Substitutions in a nanobody against an antibiotic biosynthesis monooxygenase family protein

The target is an antibiotic biosynthesis monooxygenase family protein from Pseudomonas.

Target sequence: MHINAINTLEVRFAEEPDDSFEQRLAVYRERFEAEQGCVGFSVSRSQLEPHLWLLTGHWANAAQMTEHFHTEGMTELVRELVEYQASVNFASFSKVITED

Starting nanobody, numbered sequentially along the chain: QVQLVESGGGLVQPGGSLRLSCAASGSDFGFPRMGWYRQAPGKQRELVAHILIFGTTNYADSVKGRFTISRDNAKNTVYLQMNSLKPEDTAVYYCNENRGSFRLNADEPDGENSSWGQGTQVTVSS

This is the structural model for those sequences.
């Protein structure tokens, strides 16, 4: 399955999140990866800035990525990030170079 | 190219209600942030409300409790329900969208990287 759209949440926490939040992120990842058109969803932490995290969704197309934005799971995740008082930057991207 | 089509403005008495609509088209990535701004004669354009694709809303203090923003994601349409209207709500109301990157927890909307509708007049007078 080819990736043609990508969304990111760049998250800078004021204080490092606790283990229970990391466990909930794993549950969010599983939910999102079960959505139609999701090729993968990753949660990464900066190697040098432990409060800086990057959540990345990889989608087959822009329409499926956009449908993801309306899901209860995404709404819940965004609400939790706001409650952590994180600085969150949202972005989305198209694929420039297509896979063979 | 993004197009924004506003409707629903008009003349109403104090205490009345109006519902504004703004239909957006022309983006393959949807419209992650949409909102309403207003400009009264001789004043700067100010935020009324915005709504993120994730459902998060933000309102100007002057309209909290009276105005409700909502969106229909299938139609890429945002609505502003305006209740208990006051003469000071008189303005041209502009639909706005921002498809670029944005900060979710910003206290004020970013208006610099956005597309604007043509505006719809709302007049509240006795």
């Amino acid at each position: 399955m080819h990736i043609n759209a990508i969304n990111t949440l760049e998250v800078r926490f004021a204080e490092e999140p606790d283990d229970s939040f990391e466990q909930r992120l794993a549950v969010y990842r599983e939910r999102f990866e079960a959505e139609q058109g999701c090729v993968g969803f990753s949660v990464s932490r900066s190697q040098l800035e432990p409060h800086l995290w990057l959540l990345t969704g990889h989608w087959a197309n822009a329409a499926q990525m956009t449908e993801h934005f309306h899901t209860e799971g995404m709404t819940e995740l965004v609400r939790e990030l706001v409650e952590y008082q994180a600085s969150v930057n949202f972005a989305s991207f198209s694929k420039v170079i297509t896979e063979d | 190219q993004v197009q924004l089509v506003e409707s629903g403005g008009g003349l109403v008495q104090p205490g009345g209600s109006l519902r504004l609509s703004c239909a957006a088209s022309g983006s393959d990535f949807g419209f992650p942030r949409m909102g309403w701004y207003r400009q009264a004669p001789g004043k700067q354009r100010e935020l009324v409300a915005h709504i993120l694709i994730f459902g998060t809303t933000n309102y100007a203090d002057s309209v909290k409790g009276r105005f409700t923003i909502s969106r229909d994601n299938a139609k890429n349409t945002v609505y502003l329900q305006m209740n208990s209207l006051k003469p000071e709500d008189t303005a041209v109301y502009y639909c706005n969208e921002n498809r670029g990157s944005f900060r979710l927890n910003a206290d004020e909307p970013d208006g610099e990287n956005s597309s604007w509708g043509q505006g719809t007049q709302v007049t509240v007078s006795s």

No binding measurement supports what follows: the structures and the binding outcomes alike are computed predictions.

The first trial takes the starting design as its template and makes one substitution in CDR2, F54M. The variant is predicted to bind the target about as tightly as the template. In the template, Phe54 of the binder lies against Phe69, Met74, Val78 and Phe90 of the target, and its backbone hydrogen-bonds to the target's Thr75. Met54 keeps that backbone bond and stays against Met74 and Val78, but gives up both target phenylalanines, while Leu104 of the binder picks up a contact with Phe90. A plausible reading is that methionine, long and nonpolar, fills enough of this greasy surface to stand in for the ring. The template keeps Phe54.

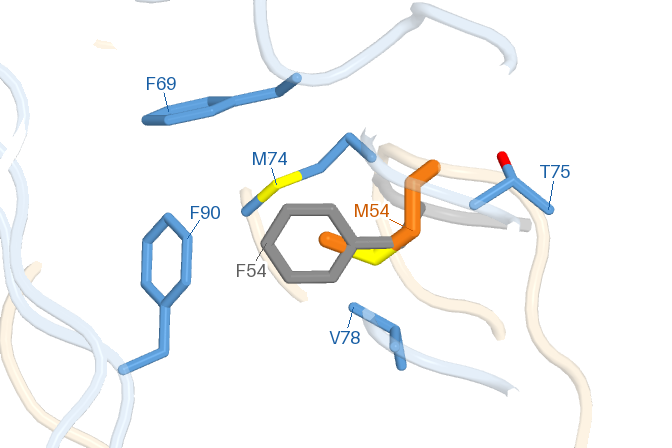
Close-up of F54M, with the old side chain in gray, the new one in orange and target residues Phe69, Met74, Thr75, Val78 and Phe90 in blue. Each close-up shows one of several predicted models, with close polar atoms joined by dashes; some don't hold up in repeat predictions, and the text doesn't count them.

The second trial moves to CDR1 with F29N. Against the template, this substitution is predicted to leave a better binder. Phe29 rests on the target's Ala62, Phe93 and Ser94; Asn29 leaves all of these and comes only lightly near Phe90 and Ser92. On contacts alone the variant seems to have lost something, so the contacts do not explain the predicted gain. F29N is carried forward, and the template now has Asn29.

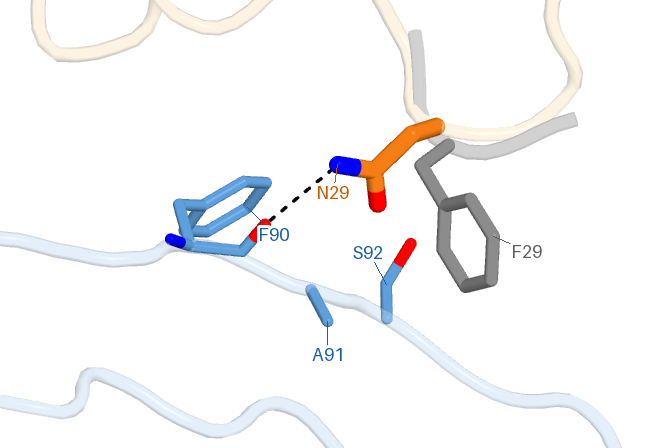
Close-up of F29N, with the old binder laid onto the new pose and target residues Phe90, Ala91 and Ser92 drawn.

The third trial turns to CDR3 and replaces a small polar residue with the largest aromatic one, S101W. The substitution is predicted to make the nanobody bind the target far better. Ser101 only grazes the target's Val88 and Asn89. Trp101 lies over a broad patch made of Glu10, Val11, Arg12, Leu52, Ser87, Val88 and Asn89, and Asn29 of the binder now forms a side-chain hydrogen bond to the backbone of the target's Ser92. The likely reason is size: the broad indole covers target surface that serine is too short to reach. S101W joins F29N in the template.

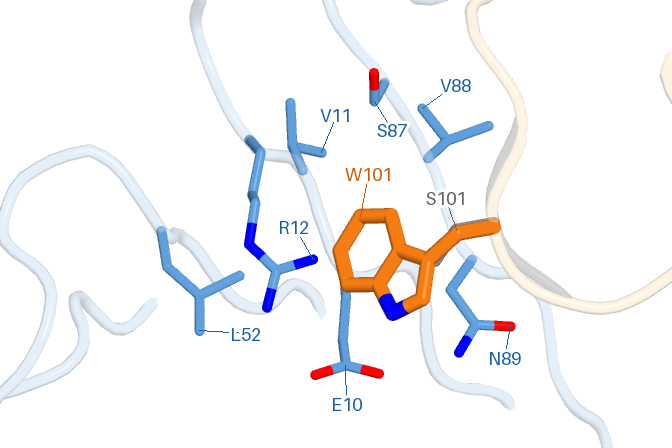
Close-up of S101W, with target residues Glu10, Val11, Arg12, Leu52, Ser87, Val88 and Asn89 drawn.

The fourth trial combines I53L and F54W in CDR2 with G100M and N105Y in CDR3. Modelling suggests that, upon these substitutions together, the binder loses a great deal of affinity for the target. In the template, Ile53 sits against the target's Phe69 and Phe90, Phe54 holds the position described above, Gly100 skims Val88 and Asn89, and Asn105 lies near Val82 and Gln85. The model cannot place the variant on the target with any confidence, so there are no new contacts to compare. Nothing here shows which substitution does the damage, and the template is unchanged.

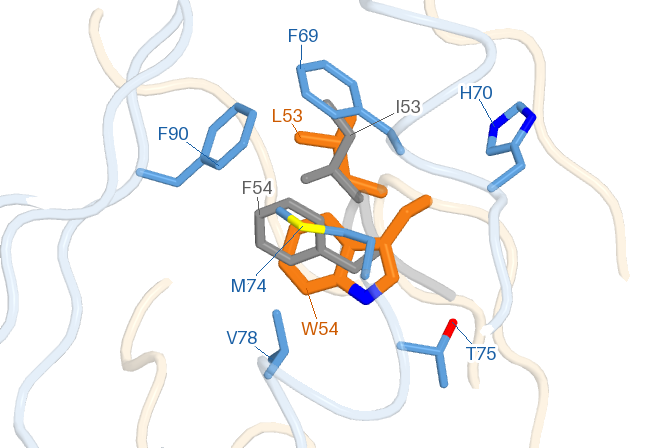
Close-up of F54W and I53L, with target residues Phe69, His70, Met74, Thr75, Val78 and Phe90 drawn.

The fifth trial returns to position 54 alone, with F54L. In terms of predicted binding, the variant is impaired. Leu54 still touches the target's Phe69, Met74 and Phe90, but it loses Val78 and the backbone hydrogen bond to Thr75. The effects spread: Asn29 loses its hydrogen bond to the backbone of Ser92, Ile53 its contact with Phe69, and Asn73, in the framework, its hydrogen bond to His70. Leucine is nonpolar like methionine but shorter, and it may be too short to hold the loop where Met54 could, since Met54 kept both Val78 and the Thr75 bond. Phe54 stays in the template.

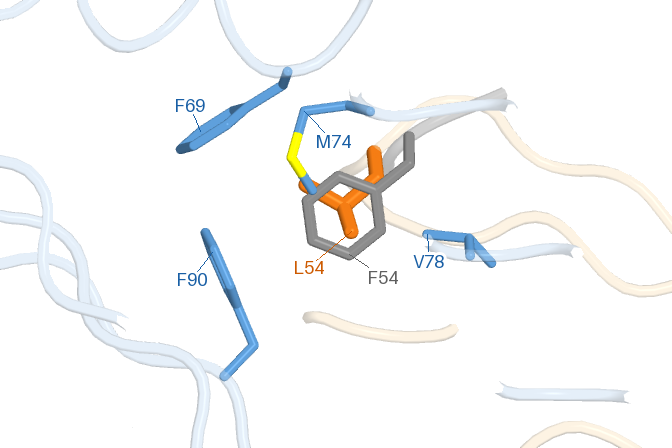
Close-up of F54L, with target residues Phe69, Met74, Val78 and Phe90 drawn.

The sixth trial tests F54W by itself. The variant is predicted to bind the target more tightly than the template. Trp54 keeps everything Phe54 had, namely Phe69, Met74, Val78, Phe90 and the backbone hydrogen bond to Thr75, and extends to the target's Leu9. Asn29 gains a contact with Phe90, while Trp101 gives up Val11. The larger aromatic surface probably suits this nonpolar cleft. The result also bears on the fourth trial, which used the same template: F54W is not harmful on its own, so the trouble there more likely comes from the other substitutions or from the combination. F54W is carried forward.

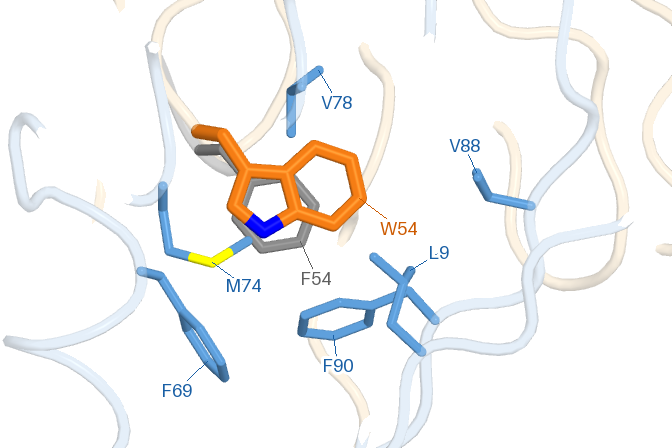
Close-up of F54W, with target residues Leu9, Phe69, Met74, Val78, Val88 and Phe90 drawn.

The seventh trial makes G111S, late in CDR3. Against the template, it is predicted to leave the binder essentially unchanged. Neither Gly111 nor Ser111 makes any lasting contact with the target, so adding a small hydroxyl group here has little at the interface to act on. The template keeps Gly111.

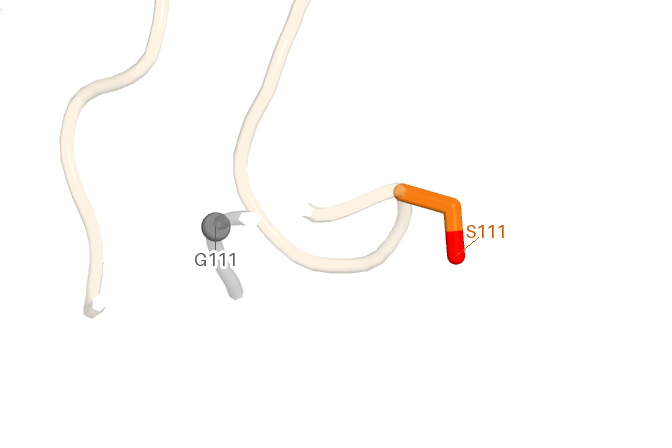
Close-up of G111S, with the old binder laid onto the new pose and no target residue near enough to be drawn.

The eighth trial changes L52I, I53P and W54F in CDR2 together with R103Q in CDR3. The set is predicted to make the nanobody bind the target far worse. Ile52 settles more firmly on the target's Val78 than Leu52 did, and residue 103 skims Ala86 and Ser87 with either side chain. Pro53 keeps Phe90 but loses Phe69 and the backbone hydrogen bond that Ile53 makes to His70. Phe54 gives up Leu9 and Val78. In CDR1, Phe31 gains Phe69, Phe90 and Ala91, whereas Asn29 loses its contacts with Phe90 and Ala91 and its hydrogen bond to the backbone of Ser92. W54F reverses a substitution that was favored on its own, so it may contribute, but the shares cannot be separated. None of the four is kept.

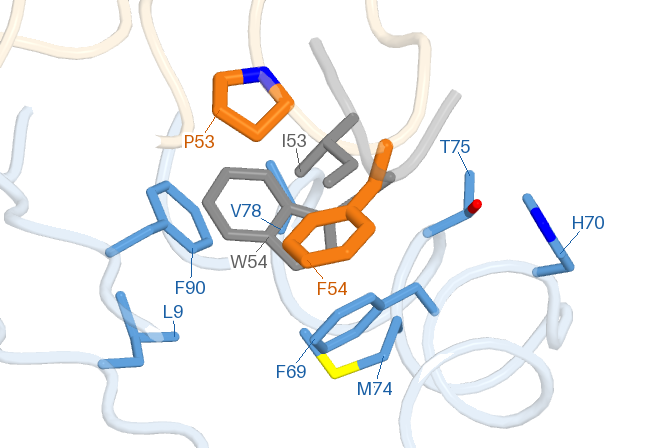
Close-up of W54F and I53P, with target residues Leu9, Phe69, His70, Met74, Thr75, Val78 and Phe90 drawn.

The ninth trial combines I53L, W54I and T56I in CDR2 with N105F in CDR3. Modelling suggests that the binder again loses much of its affinity for the target. Two of the new side chains gain contact: Ile56 presses on the target's Thr75 and Val78, which Thr56 only brushed, and Phe105 reaches Val82. Against this, Leu53 merely skims Phe69 and His70 and loses the backbone bond to His70, while Ile54 loses Leu9, Phe90 and the backbone bond to Thr75. The whole binder shifts on the target, and Asn29 comes away from Phe90 and Ala91. Added nonpolar contact at the rim apparently does not make up for what is lost at the center, though no single substitution can be blamed. The template stands.

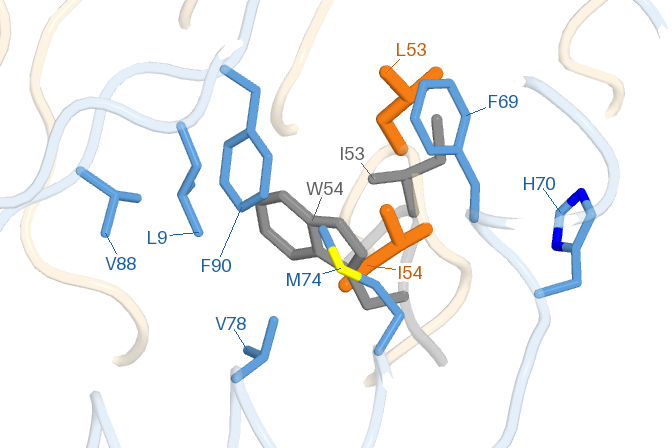
Close-up of W54I and I53L, with target residues Leu9, Phe69, His70, Met74, Val78, Val88 and Phe90 drawn.

The tenth trial makes D110N in CDR3, which removes a negative charge. In terms of predicted binding, the variant is about the same as the template. Residue 110 has no lasting contact with the target before or after, which fits the small effect. Leu104 gains a contact with the target's Val78, with no clear predicted benefit. Asp110 remains.

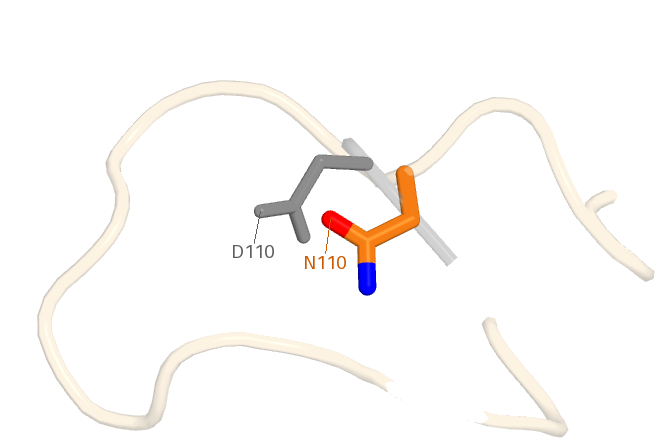
Close-up of D110N, with no target residue near enough to be drawn.

The eleventh trial brings together N29F and G30S in CDR1, W54F in CDR2 and W101R in CDR3. The variant is predicted to bind the target far less tightly than the template. Asn29 hydrogen-bonds through its side chain to the backbone of the target's Phe90 and Ser92 and touches Phe90 and Ala91; Phe29 turns to Ala62 instead. Position 30 touches nothing on the target in either form. Phe54 keeps the Thr75 bond and most of its surroundings but not Leu9. Arg101 forms a salt bridge with Glu10 and still meets Asn89, yet leaves Arg12, Leu52, Ser87 and Val88. One charge pairing probably cannot replace the broad cover of tryptophan, but N29F and W54F also undo favored changes, so the predicted loss is shared among them in unknown parts. Nothing is carried forward.

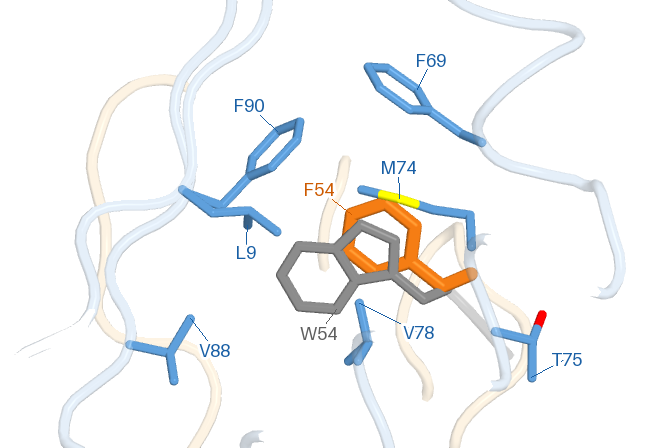
Close-up of W54F, with target residues Leu9, Phe69, Met74, Thr75, Val78, Val88 and Phe90 drawn.

The twelfth trial makes A106G in CDR3. Against the template, it is predicted to leave the binder much as it was. Position 106 does not touch the target with either residue, and the change removes only a methyl group. As with D110N, Leu104 gains Val78 without a clear predicted advantage. The template keeps Ala106.

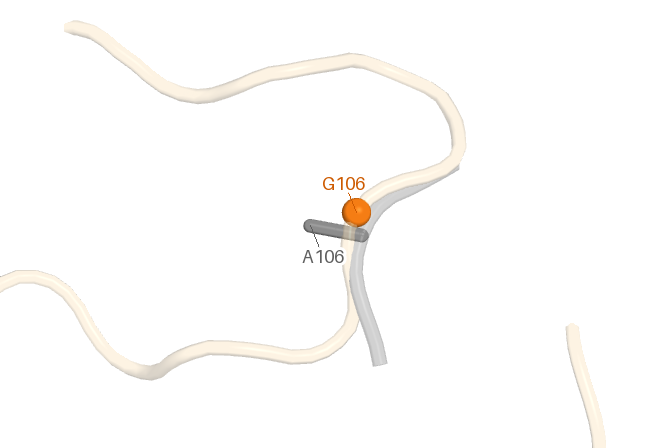
Close-up of A106G, with no target residue near enough to be drawn.

The thirteenth trial adds a single hydroxyl group in CDR3, F102Y. It is predicted to make the nanobody bind the target worse. Phe102 lies on the target's Val88 and pairs with it backbone to backbone, and Tyr102 does both as well. The listed contacts therefore do not account for the drop; one possibility is that the added polar group is poorly suited to a nonpolar neighbor. Phe102 stays.

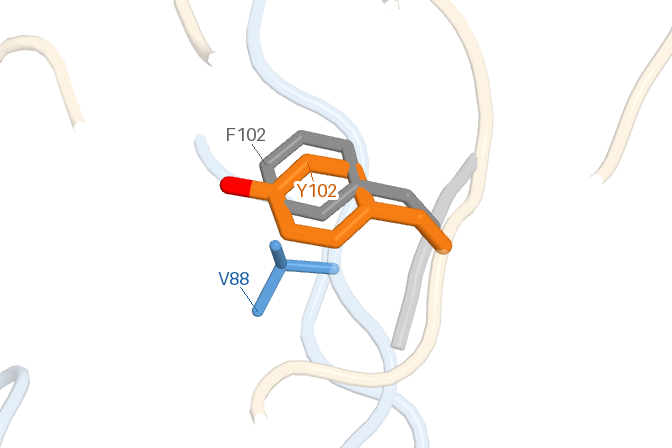
Close-up of F102Y, with target residue Val88 drawn.

The fourteenth trial makes G100F, also in CDR3. Modelling suggests that, upon this one substitution, the binder loses a great deal of affinity for the target. Gly100 passes close to the target's Val88, Asn89 and Phe90. With Phe100 the binder shifts, and residue 100 pairs backbone to backbone with Ser92. Some new contacts form: Asn29 makes a backbone hydrogen bond to Thr66, Ile53 rests on His70, and the side chain of Trp54 bonds to the backbone of Phe69. Asn29, however, loses Phe90 and Ala91. A likely reason is bulk, since a large ring has to find room where glycine has no side chain at all. Gly100 is retained.

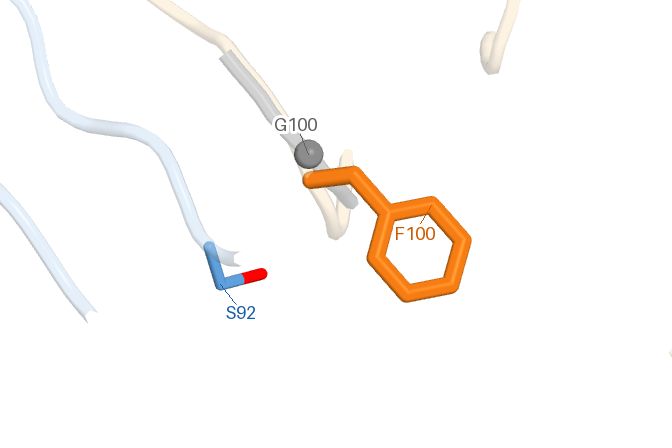
Close-up of G100F, with the old binder laid onto the new pose and target residue Ser92 drawn.

The fifteenth trial joins I53F in CDR2 to W101Y, R103A and L104Q in CDR3. In terms of predicted binding, the variant is severely impaired. The template's Leu104 sits among the target's Leu81, Val82, Ala86 and Val88 and pairs with Ala86 through the backbone; Ile53 and Trp101 hold their established places, and Arg103 skims Ala86 and Ser87. The model finds no reliable placement for the variant. Polar glutamine looks ill matched to the nonpolar surroundings of Leu104, but that is only one candidate among the four. The template is unchanged.

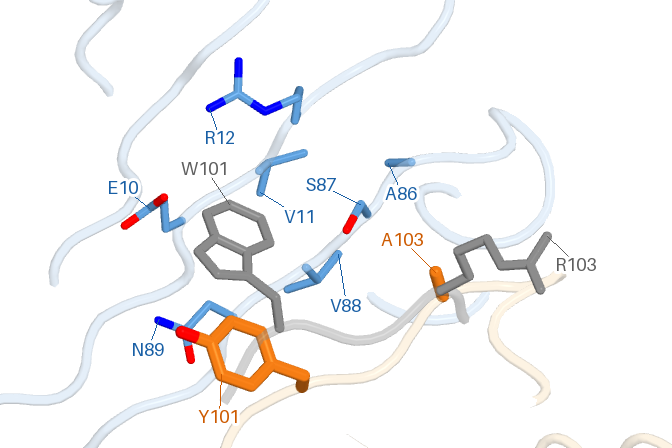
Close-up of W101Y and R103A, with target residues Glu10, Val11, Arg12, Ala86, Ser87, Val88 and Asn89 drawn.

The sixteenth trial combines R33Y in CDR1 with N98I, R99Q and A106G in CDR3. The variant is predicted to bind the target more tightly than the template. None of these positions has a lasting contact with the target, before or after. Leu104 gains Val78, but the same contact appears with A106G alone, where predicted binding hardly moves. The predicted gain therefore more likely involves R33Y, N98I or R99Q, singly or together, and the contacts do not say how. All four substitutions enter the template.

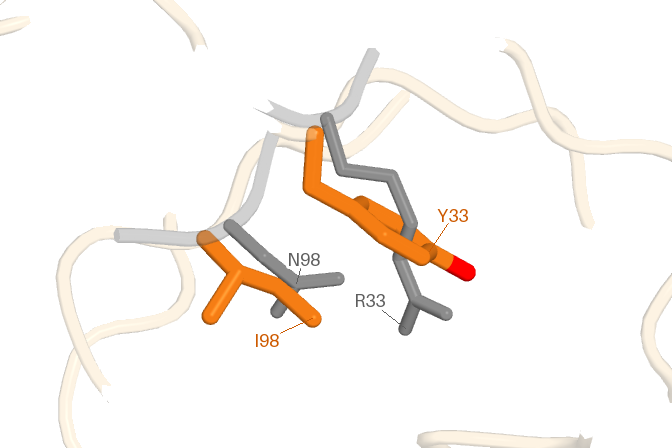
Close-up of R33Y and N98I, with no target residue near enough to be drawn.

The seventeenth trial changes P32I in CDR1, L52M in CDR2, and G100L and R103Q in CDR3. Against the template, the set is predicted to leave a far poorer binder. Pro32 rests on the target's Phe90, Leu52 of the binder brushes Val78, and Gly100 and Arg103 run close to the strand and loop beside them. No trustworthy placement emerges for the variant. Another bulky side chain at position 100 is a reasonable suspect, given G100F, but the group does not isolate it. The template stays as it is.

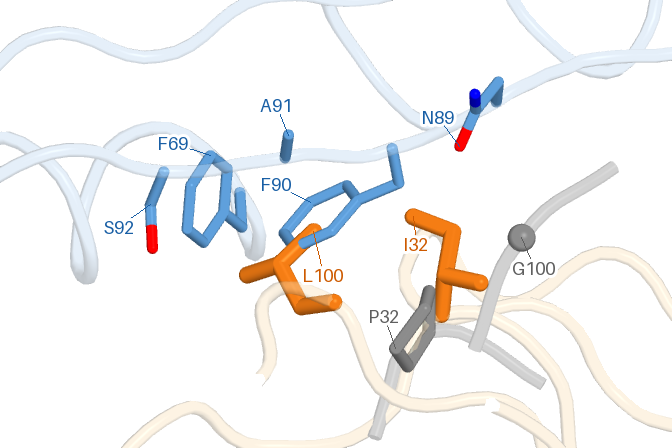
Close-up of G100L and P32I, with the variant laid onto the earlier design's pose and target residues Phe69, Asn89, Phe90, Ala91 and Ser92 drawn.

The eighteenth trial makes F102V. It is predicted to make the nanobody bind the target worse. Val102 keeps the backbone pairing with the target's Val88 but loses the side-chain contact, probably because valine is smaller than phenylalanine. Phe102 is retained.

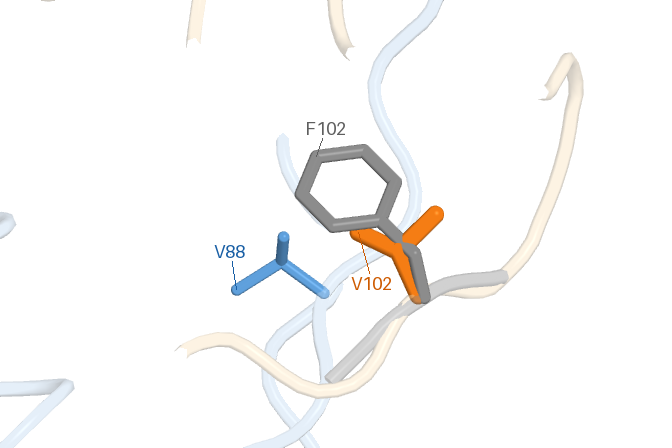
Close-up of F102V, with target residue Val88 drawn.

The best design overall is thus the one from the sixteenth trial. It carries F29N, R33Y, F54W, N98I, R99Q, S101W and A106G, and is predicted to bind far better than the starting nanobody.

Final nanobody sequence: QVQLVESGGGLVQPGGSLRLSCAASGSDNGFPYMGWYRQAPGKQRELVAHILIWGTTNYADSVKGRFTISRDNAKNTVYLQMNSLKPEDTAVYYCNEIQGWFRLNGDEPDGENSSWGQGTQVTVSS

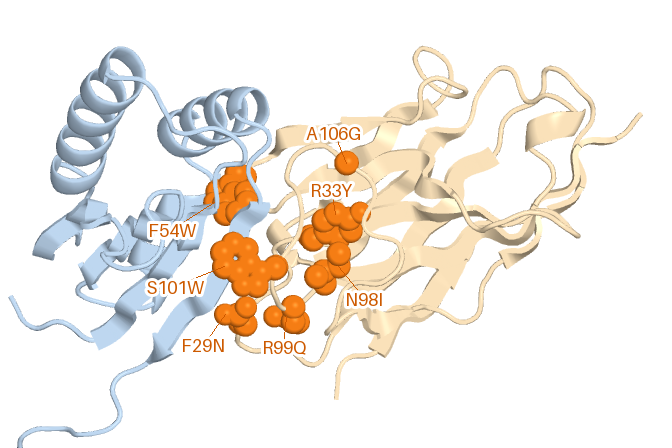
The whole final complex, with the target in pale blue, the binder in pale orange and the side chains that differ from the start shown as orange spheres.

Taken together, the predictions favor a binder that sets large aromatic side chains on this target's nonpolar surfaces. At position 54, facing Leu9, Phe69, Met74, Val78 and Phe90, tryptophan is favored over phenylalanine; methionine roughly matches phenylalanine, and leucine falls short. At position 101, tryptophan is strongly favored over serine, while arginine and tyrosine appear only within groups that fare much worse. Position 102 favors an unmodified phenyl ring against Val88, since both tyrosine and valine are predicted to weaken binding.

Position 29 favors a polar side chain: asparagine, which in the final model hydrogen-bonds to the backbone of Phe90 and Ser92, is preferred to phenylalanine. Position 100 is best left as glycine, as phenylalanine alone is predicted to be very costly, and methionine and leucine occur only in failing groups. Ile53, against Phe69 and Phe90, and Leu104, in its nonpolar pocket, look worth keeping, but neither is ever changed alone, so that advice is tentative.

Away from the interface, G111S, D110N and A106G have little predicted effect. The group containing R33Y, N98I and R99Q nevertheless shows that positions without target contacts can matter, for reasons these models leave open. What the predictions advise against is shrinking the side chain at 54, adding bulk at 100, and altering several contact positions at once, which is predicted to be very costly each time and leaves the cause unresolved.